The target was a response regulatory domain-containing protein from Pseudoduganella.

Target sequence: MAEQTMLLMEPEDMLRRTVSLTARSLGMSGIHEAATIPQARRLLCQRPYLGAVIAIDDPTQSGNVRDFTLVDEVREGQTACDAKMPIAVLTAHADAALIAALRGREVQRVILKPFRAKVLLEAFVALGVPDPATAPVGKWPRA

Starting antibody Fv, numbered sequentially along each chain: VH: DVQLQESGPGLVKPSQSLSLTCTVTGYSIADIYQLNWIRQFPGNKLEWMGYITKSGRISYNPSLKSRISITRDTSKNQFFLQLNSVTTEDTATYYCAIRERNHLYWGQGTLVTVSA VL: DIVLTQSPTIMSVSPGEKVTLTCSASSSSEDAIMYWYQQKPGSSPKVWIYSTSYLASGVPARFSGSGSGTSYSLTISSMEAEDAASYFCLQKRRFTQTFGGGTKLELK

The two are predicted to dock like this:
């Protein structure tokens, strides 16, 4: 049952609620919410999650500075989560530099602010369905 | 099936360098998020030595960081340990291990003895 | 530097007895992740419990893990012969990992 839980990290209270409610309408068993990187890190270290939606904009800086701290911590195996756990990011802007940075981090989806319902629904479906690129390949030794 | 196999000299003289290779079959190390070296001393104590990540970041045990180097060659599907200035206290079974998901998958281990 | 202390170093138990292995950390961290590994003679360690309380695949349900802060335990509700092994705790912090000294569990 804990493996059916999503993590949402979004500093803006109303936006965090909107994303959480949309995910639950798609049948997610639960959403754990965090407003800050330290709060999200603590949750990611306490238990595995099915997937995560992570805001990457730094509202205190100009020029679309992006913060990949949580994404990188997950991908480098620094949390309790599967390093290949599905991740979508929230951002106000997408450009070619961002897309390249996200591909190098195996981020599955970008959710643009402000949300369009179709794009949001597609992103949540992608997080809930294993991507062939993130599925295990070959046979692993018993853990 | 994924296998990890350690290889290298079983005997090394004090003050020299210990060099080991981990050969991975059945899975590309380019897709693995952490490539680790761990050793087990006589008396069974385990020590994590360090890792290199998919992005190339390195983290070393502070007790070893002046003497250790971990590198990889994705074209050969191998990664490497070098431990400099060894002493008899470095005698141990050396394991390579990969972190996938939440836990380490270990190789079979290779004994390295440091003696004159 | 974090030290993990496992006590006792050797524990002998009869079949069917409840077993509790302990792991004490020298300090706490909210970001620390606790693992348990089982090792039988002649074999490499295998993950047994991850994230404090989650059983690895294939681990019998008689095993459980618990703990927080500086105090963690692995429990076997009823000892079986196949459970005789050495058990190591591992704590992962953000950039480092530390093993405990291990407890050798023997069947009496």
């Amino acid at each position: 049952m804990a493996e059916q839980t999503m993590l949402l990290m979004e500093p803006e209270d109303m936006l965090r609620r909107t994303v959480s409610l949309t995910a639950r309408s798609l049948g997610m068993s639960g959403i754990h919410e965090a407003a800050t990187i330290p709060q999200a890190r603590r949750l990611l270290c306490q238990r595995p999650y099915l997937g995560a939606v992570i805001a990457i904009d730094d509202p205190t800086q100009s020029g679309n500075v992006r913060d990949f701290t949580l994404v990188d911590e997950v991908r480098e195996g620094q949390t309790a989560c599967d390093a290949k756990m599905p991740i979508a990011v929230l951002t106000a802007h997408a450009d070619a530099a961002l897309i390249a940075a996200l591909r190098g981090r195996e981020v599955q989806r970008v959710i643009l602010k402000p949300f369009r319902a179709k794009v949001l629904l597609e992103a949540f479906v992608a997080l809930g369905v294993p991507d062939p690129a993130t599925a295990p390949v070959g046979k692993w030794p018993r853990a | 099936d994924v296998q990890l196999q350690e290889s290298g000299p079983g005997l090394v003289k004090p003050s020299q360098s210990l060099s080991l290779t981990c050969t991975v079959t059945g899975y590309s190390i380019a897709d693995i998020y952490q490539l680790n070296w761990i050793r087990q001393f006589p008396g069974n104590k385990l020590e994590w030595m360090g890792y290199i990540t998919k992005s190339g970041r390195i983290s070393y045990n502070p007790s070893l960081k002046s003497r250790i180097s971990i590198t990889r060659d994705t074209s050969k599907n191998q990664f490497f340990l070098q431990l400099n200035s060894v002493t008899t206290e470095d005698t141990a079974t050396y394991y390579c291990a990969i972190r996938e998901r939440n836990h380490l998958y270990w190789g079979q281990g290779t004994l390295v003895t440091v003696s004159a | 530097d974090i030290v993990l202390t496992q006590s006792p170093t050797i524990m002998s138990v009869s079949p069917g007895e409840k077993v509790t292995l302990t792991c004490s950390a020298s300090s706490s961290s909210e970001d620390a992740i606790m693992y348990w590994y089982q090792q039988k003679p002649g074999s490499s360690p295998k993950v047994w419990i991850y994230s404090t309380s989650y059983l690895a695949s294939g681990v019998p349900a008689r095993f459980s893990g618990s703990g927080s802060g500086t105090s963690y335990s692995l429990t076997i509700s009823s000892m079986e012969a196949e459970d005789a092994a050495s058990y190591f705790c591992l704590q992962k912090r953000r950039f480092t990992q530390t093993f405990g000294g291990g407890t050798k569990l023997e069947l009496k």

All structures and effects on binding here were computed, not measured, and reflect how a predictive model judged the interface.

## Candidate 1: heavy S55D, light S51Y

With heavy S55D and light S51Y, predicted binding was far weaker than for the starting design. Heavy Ser55 had hydrogen-bonded to target Glu76, while light Ser51 had only grazed target Ala80. The candidate could not be placed reliably, so the cause is uncertain: aspartate may have repelled Glu76, or tyrosine may have been too bulky.

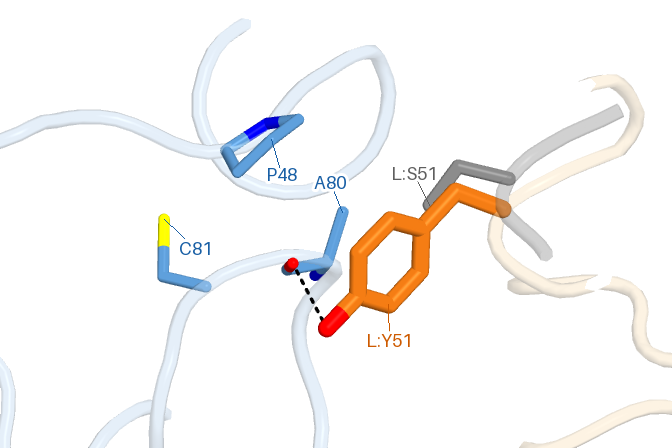
Light S51Y near target Pro48, Ala80 and Cys81, with the old side chain gray, the new one orange and target residues blue. The close-ups each come from a single predicted structure, whose polar contacts are dashed; the text follows the consensus of the predictions, so the two can differ.

## Candidate 2: heavy Y27W, I32M

Heavy Y27W and I32M, both in CDR-H1, left predicted binding about the same and were not kept. Tryptophan lost heavy Tyr27's hydrogen bond to target Lys84 and its packing against target Val137 and Trp140, suggesting these were dispensable. Heavy position 32 made no lasting contact with either side chain.

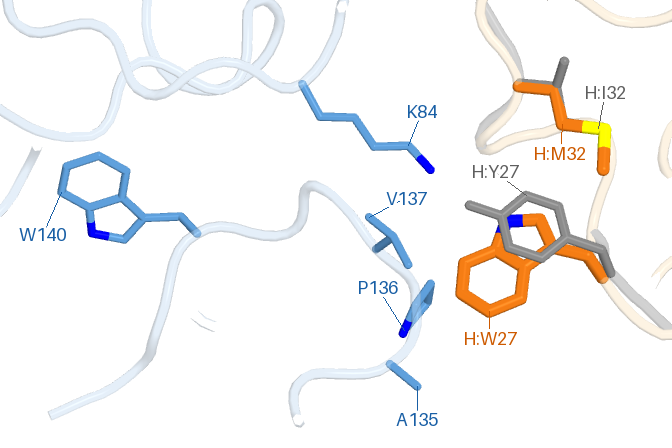
Heavy Y27W and I32M with target Lys84, Val137 and Trp140.

## Candidate 3: heavy R57Y, light I33V

Pairing heavy R57Y with light I33V had a strongly negative predicted effect. Heavy Arg57 had formed a salt bridge with target Glu76, and light Ile33 had rested against target Cys45, Thr79 and Ala80. No dependable complex emerged, but losing either the charge or some hydrophobic bulk could have hurt.

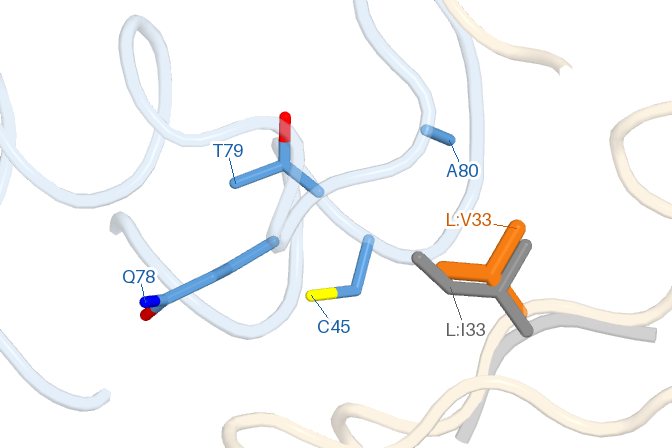
Light I33V beside target Cys45, Thr79 and Ala80.

## Candidate 4: heavy S55T, R57E

The CDR-H2 replacements heavy S55T and R57E scored below the running best, still the starting design. Both original side chains had bonded to target Glu76. The new geometry was uncertain, though glutamate in place of arginine would be expected to turn attraction into repulsion.

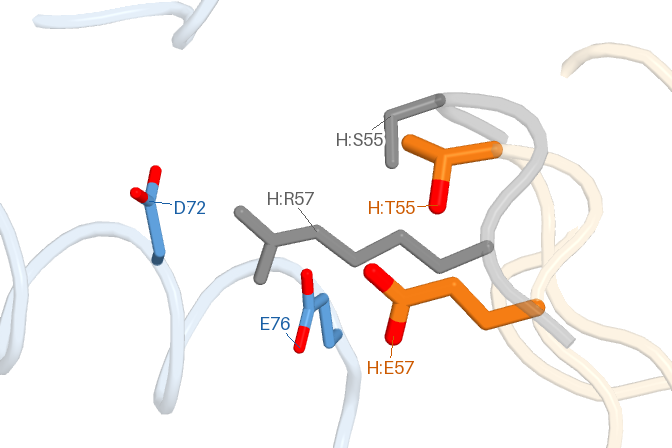
Heavy S55T and R57E near target Asp72 and Glu76.

## Candidate 5: light I33V, R94T

Light I33V with R94T underperformed badly in silico. Light Arg94 in CDR-L3 had formed a salt bridge with target Glu73 and lain against target Arg41 despite their like charges. Threonine cannot make that bridge, although the new contacts could not be resolved. Two large setbacks now shared I33V, casting suspicion on the smaller valine without isolating it.

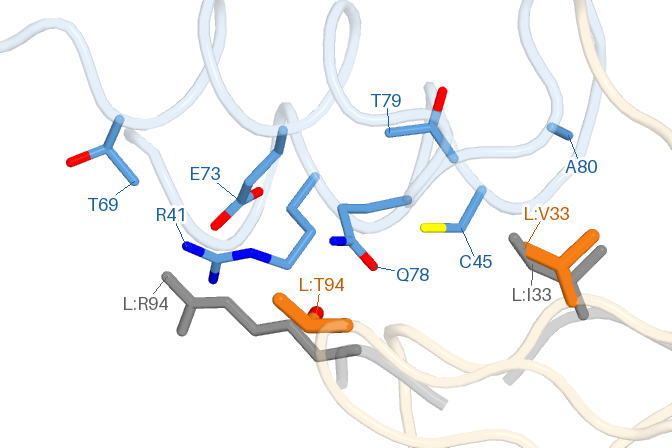
Light I33V and R94T with target Arg41, Cys45, Glu73 and Thr79.

## Candidate 6: heavy Y33I, light D31E

Heavy Y33I and light D31E were predicted to improve binding, and this candidate became the running best. Light Glu31 kept aspartate's packing against target Arg41 and added a salt bridge, plausibly through its longer reach. Heavy Ile33 gave up tyrosine's hydrogen bond to target Glu106 and settled against target Glu76 and Ala83. Either replacement could have supplied the gain.

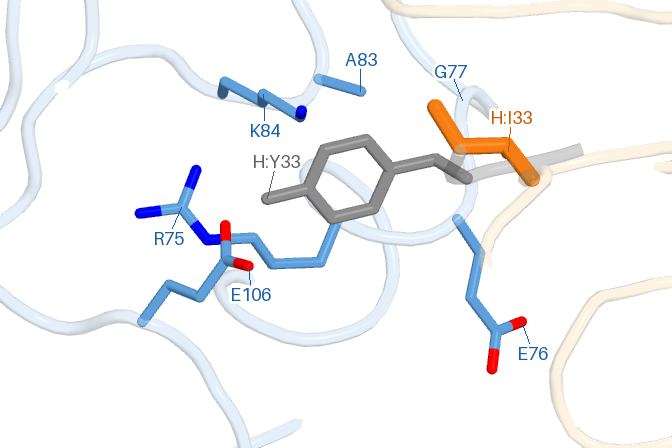
Heavy Y33I among target Glu76, Ala83 and Glu106.

## Candidate 7: heavy R99L, Y105E

With heavy R99L and Y105E in CDR-H3, the candidate outperformed the running best in silico and replaced it. Heavy Leu99 packed against target Gly77, whereas arginine had found no steady partner. Heavy Glu105 lost tyrosine's contact with target Pro141, and heavy-chain packing against target Trp140 also disappeared. This suggests that the target's C-terminal tail contributed little.

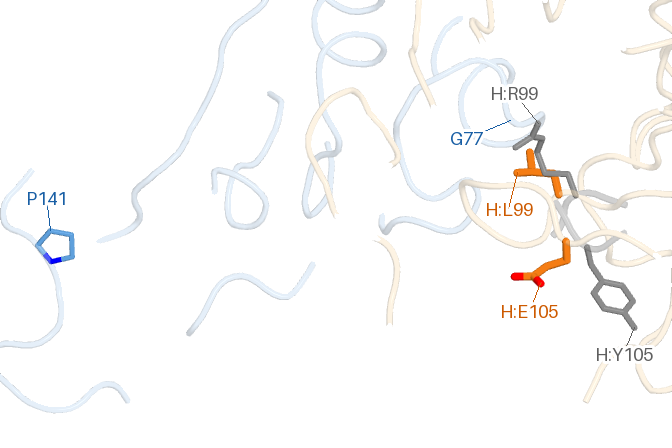
Heavy R99L and Y105E with target Gly77 and Pro141.

## Candidate 8: heavy I33Y, light F95Y

The predicted effect of heavy I33Y and light F95Y was positive, and both were carried forward. The restored heavy Tyr33 lay against target Arg75, Lys84 and Glu106 and regained its hydrogen bond to Glu106. Tyrosine suits such surroundings, offering a ring for long side chains to lean on and a polar tip. Light Tyr95 met target Gln78 more fully than phenylalanine had. Elsewhere, heavy Asn102 gained a hydrogen bond to the target Ala80 backbone, while heavy Lys54 lost its salt bridge to target Glu106 and heavy Leu99 eased off target Gly77.

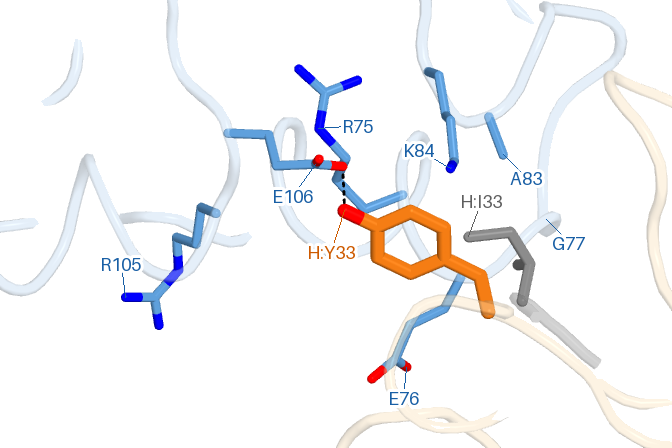
Heavy I33Y among target Arg75, Lys84 and Glu106.

## Candidate 9: light E30I, Y95T

Light E30I and Y95T scored about level with the running best, which stayed in place. Light Ile30 still touched target Arg42 but lost glutamate's salt bridge. Light Thr95 kept the packing against target Gln78, and light Arg94 gained a hydrogen bond to that residue, possibly offsetting the loss.

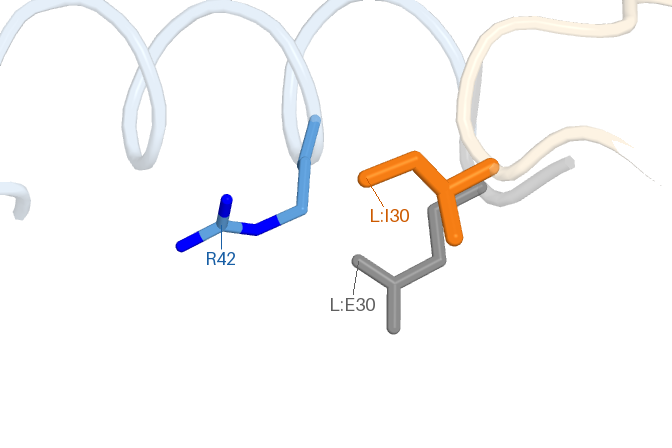
Light E30I beside target Arg42.

## Candidate 10: light E31P, I33P

Light E31P and I33P were predicted to impair binding severely. Light Pro31 lost the salt bridge to target Arg41 and touched target Arg42 instead, while light Glu30 lost its own bridge to Arg42. Light Pro33 no longer reached target Thr79. Proline restricts the backbone, so the pair may also have distorted CDR-L1.

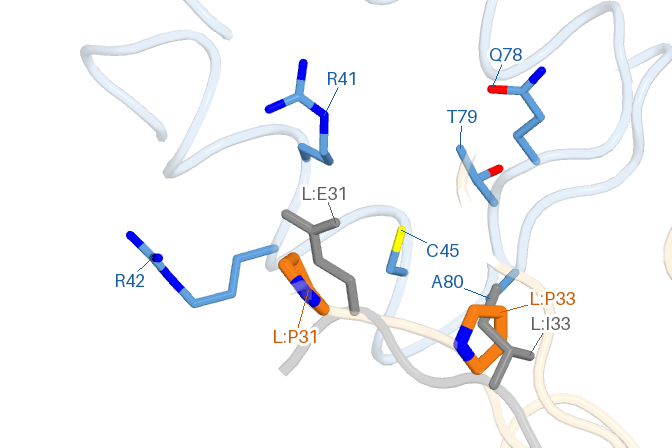
Light E31P and I33P with target Arg41, Arg42, Cys45 and Thr79.

## Candidate 11: heavy R57S, R101V

After heavy R57S and R101V, predicted binding was weaker. Heavy Ser57 only brushed target Glu76. Heavy Val101 preserved the packing against target Asp82 and the backbone hydrogen bond with target Ala83. The likeliest cost was the loss of both arginine salt bridges, to Glu76 and Asp82.

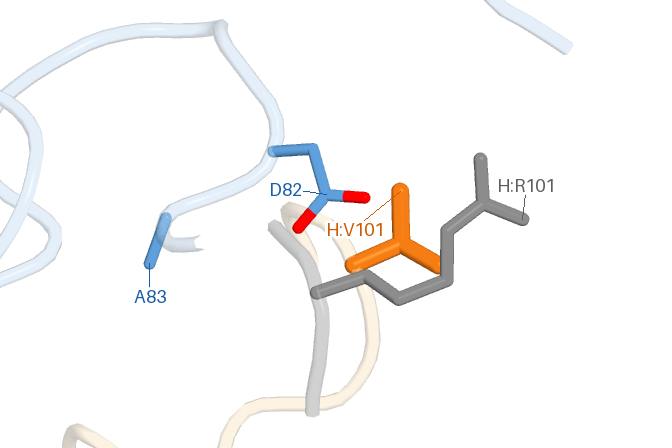
Heavy R101V beside target Asp82 and Ala83.

## Candidate 12: heavy L99S, light Y95L

The candidate carrying heavy L99S and light Y95L scored far below the running best. Heavy Ser99 lost leucine's glancing contacts, and light Leu95 still met target Gln78, so local changes explain little. However, the binder shifted on the target, breaking the salt bridge from heavy Arg57 to target Glu76 and the backbone bond from heavy Arg101 to target Ala83. New bonds from heavy Lys54 and Asn102 apparently did not compensate.

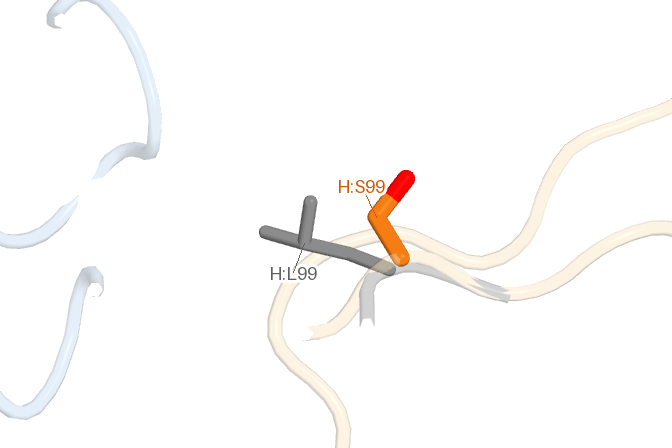
Heavy L99S, with the old binder overlaid on the new pose.

## Candidate 13: heavy S55G, light Y50A

Heavy S55G and light Y50A were roughly neutral in silico and were not adopted. Glycine removed a hydrogen bond to target Glu76, and alanine removed a faint framework contact with target Pro48. Heavy Ser55 thus looked expendable, so losing its bond alone probably did not explain candidates 1 and 4.

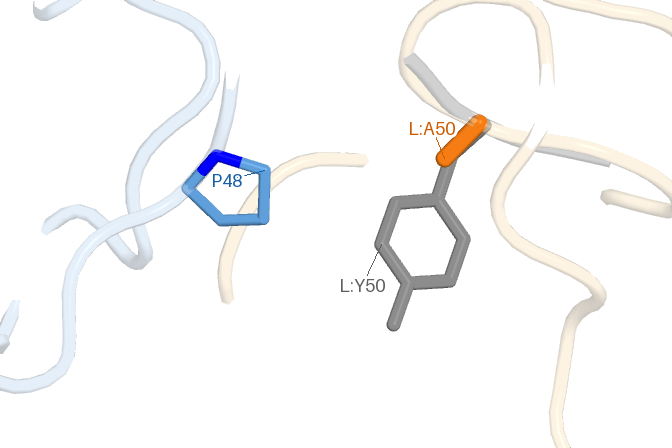
Light Y50A near target Pro48.

## Candidate 14: heavy L99Y, N102D

Together, heavy L99Y and N102D had a negative predicted effect. Heavy Tyr99 packed against target Gly77, but heavy Asp102 lost the hydrogen bond to the target Ala80 backbone. Aspartate lacks asparagine's side-chain hydrogen-bond donor and brought negative charge near target Asp82. That could explain the decline, as could tyrosine's bulk.

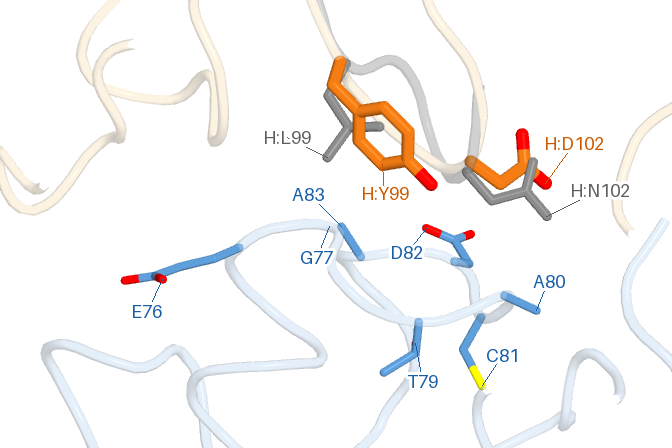
Heavy L99Y and N102D with target Gly77, Ala80 and Asp82.

## Candidate 15: light Y50H, Y95F

Light Y50H and Y95F made little difference to predicted binding, and the running best stood. Light His50 skimmed target Glu3 and Pro48, while light Phe95 stayed against target Gln78. The hydroxyl of light Tyr95 therefore seemed unnecessary, hinting that heavy Tyr33 mattered more in candidate 8.

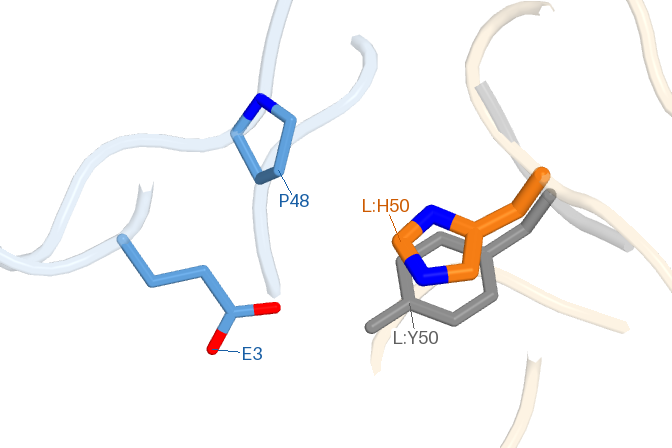
Light Y50H near target Glu3 and Pro48.

## The final design and what the predictions favor

Candidate 8 was the overall best, with predicted binding far stronger than at the start. It carried heavy R99L and Y105E and light D31E and F95Y, with heavy position 33 back at tyrosine.

Final sequence: VH: DVQLQESGPGLVKPSQSLSLTCTVTGYSIADIYQLNWIRQFPGNKLEWMGYITKSGRISYNPSLKSRISITRDTSKNQFFLQLNSVTTEDTATYYCAILERNHLEWGQGTLVTVSA VL: DIVLTQSPTIMSVSPGEKVTLTCSASSSSEEAIMYWYQQKPGSSPKVWIYSTSYLASGVPARFSGSGSGTSYSLTISSMEAEDAASYFCLQKRRYTQTFGGGTKLELK

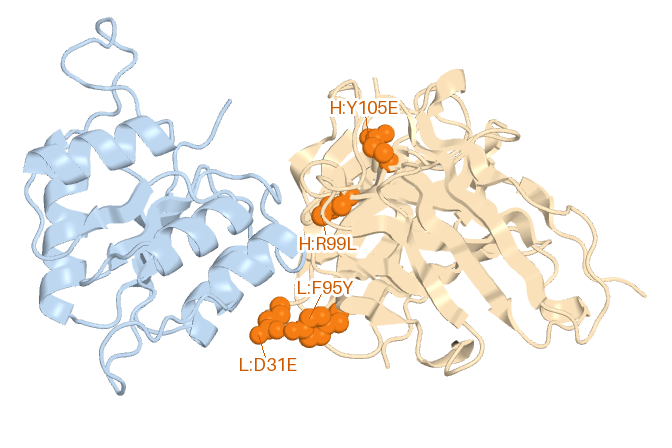
The final complex, with the target pale blue, the binder pale orange and side chains that differ from the start as orange spheres.

The predictions favor matching the target's charges: arginines at heavy 57 and 101 for target Glu76 and Asp82, arginine at light 94 for target Glu73, and glutamate at light 31 for target Arg41. Around these, they favor tyrosine at heavy 33, isoleucine at light 33, leucine at heavy 99 and a neutral hydrogen-bonding asparagine at heavy 102. Since replacements came in pairs, each preference remains an inference.

Heavy 27, light 30, light 50 and contacts with the target's tail appear negotiable, and light 95 tolerated tyrosine, phenylalanine or threonine. The predictions argue against acidic side chains facing target Glu76 or Asp82, removing the bridging arginines, shrinking light Ile33 and putting prolines into CDR-L1.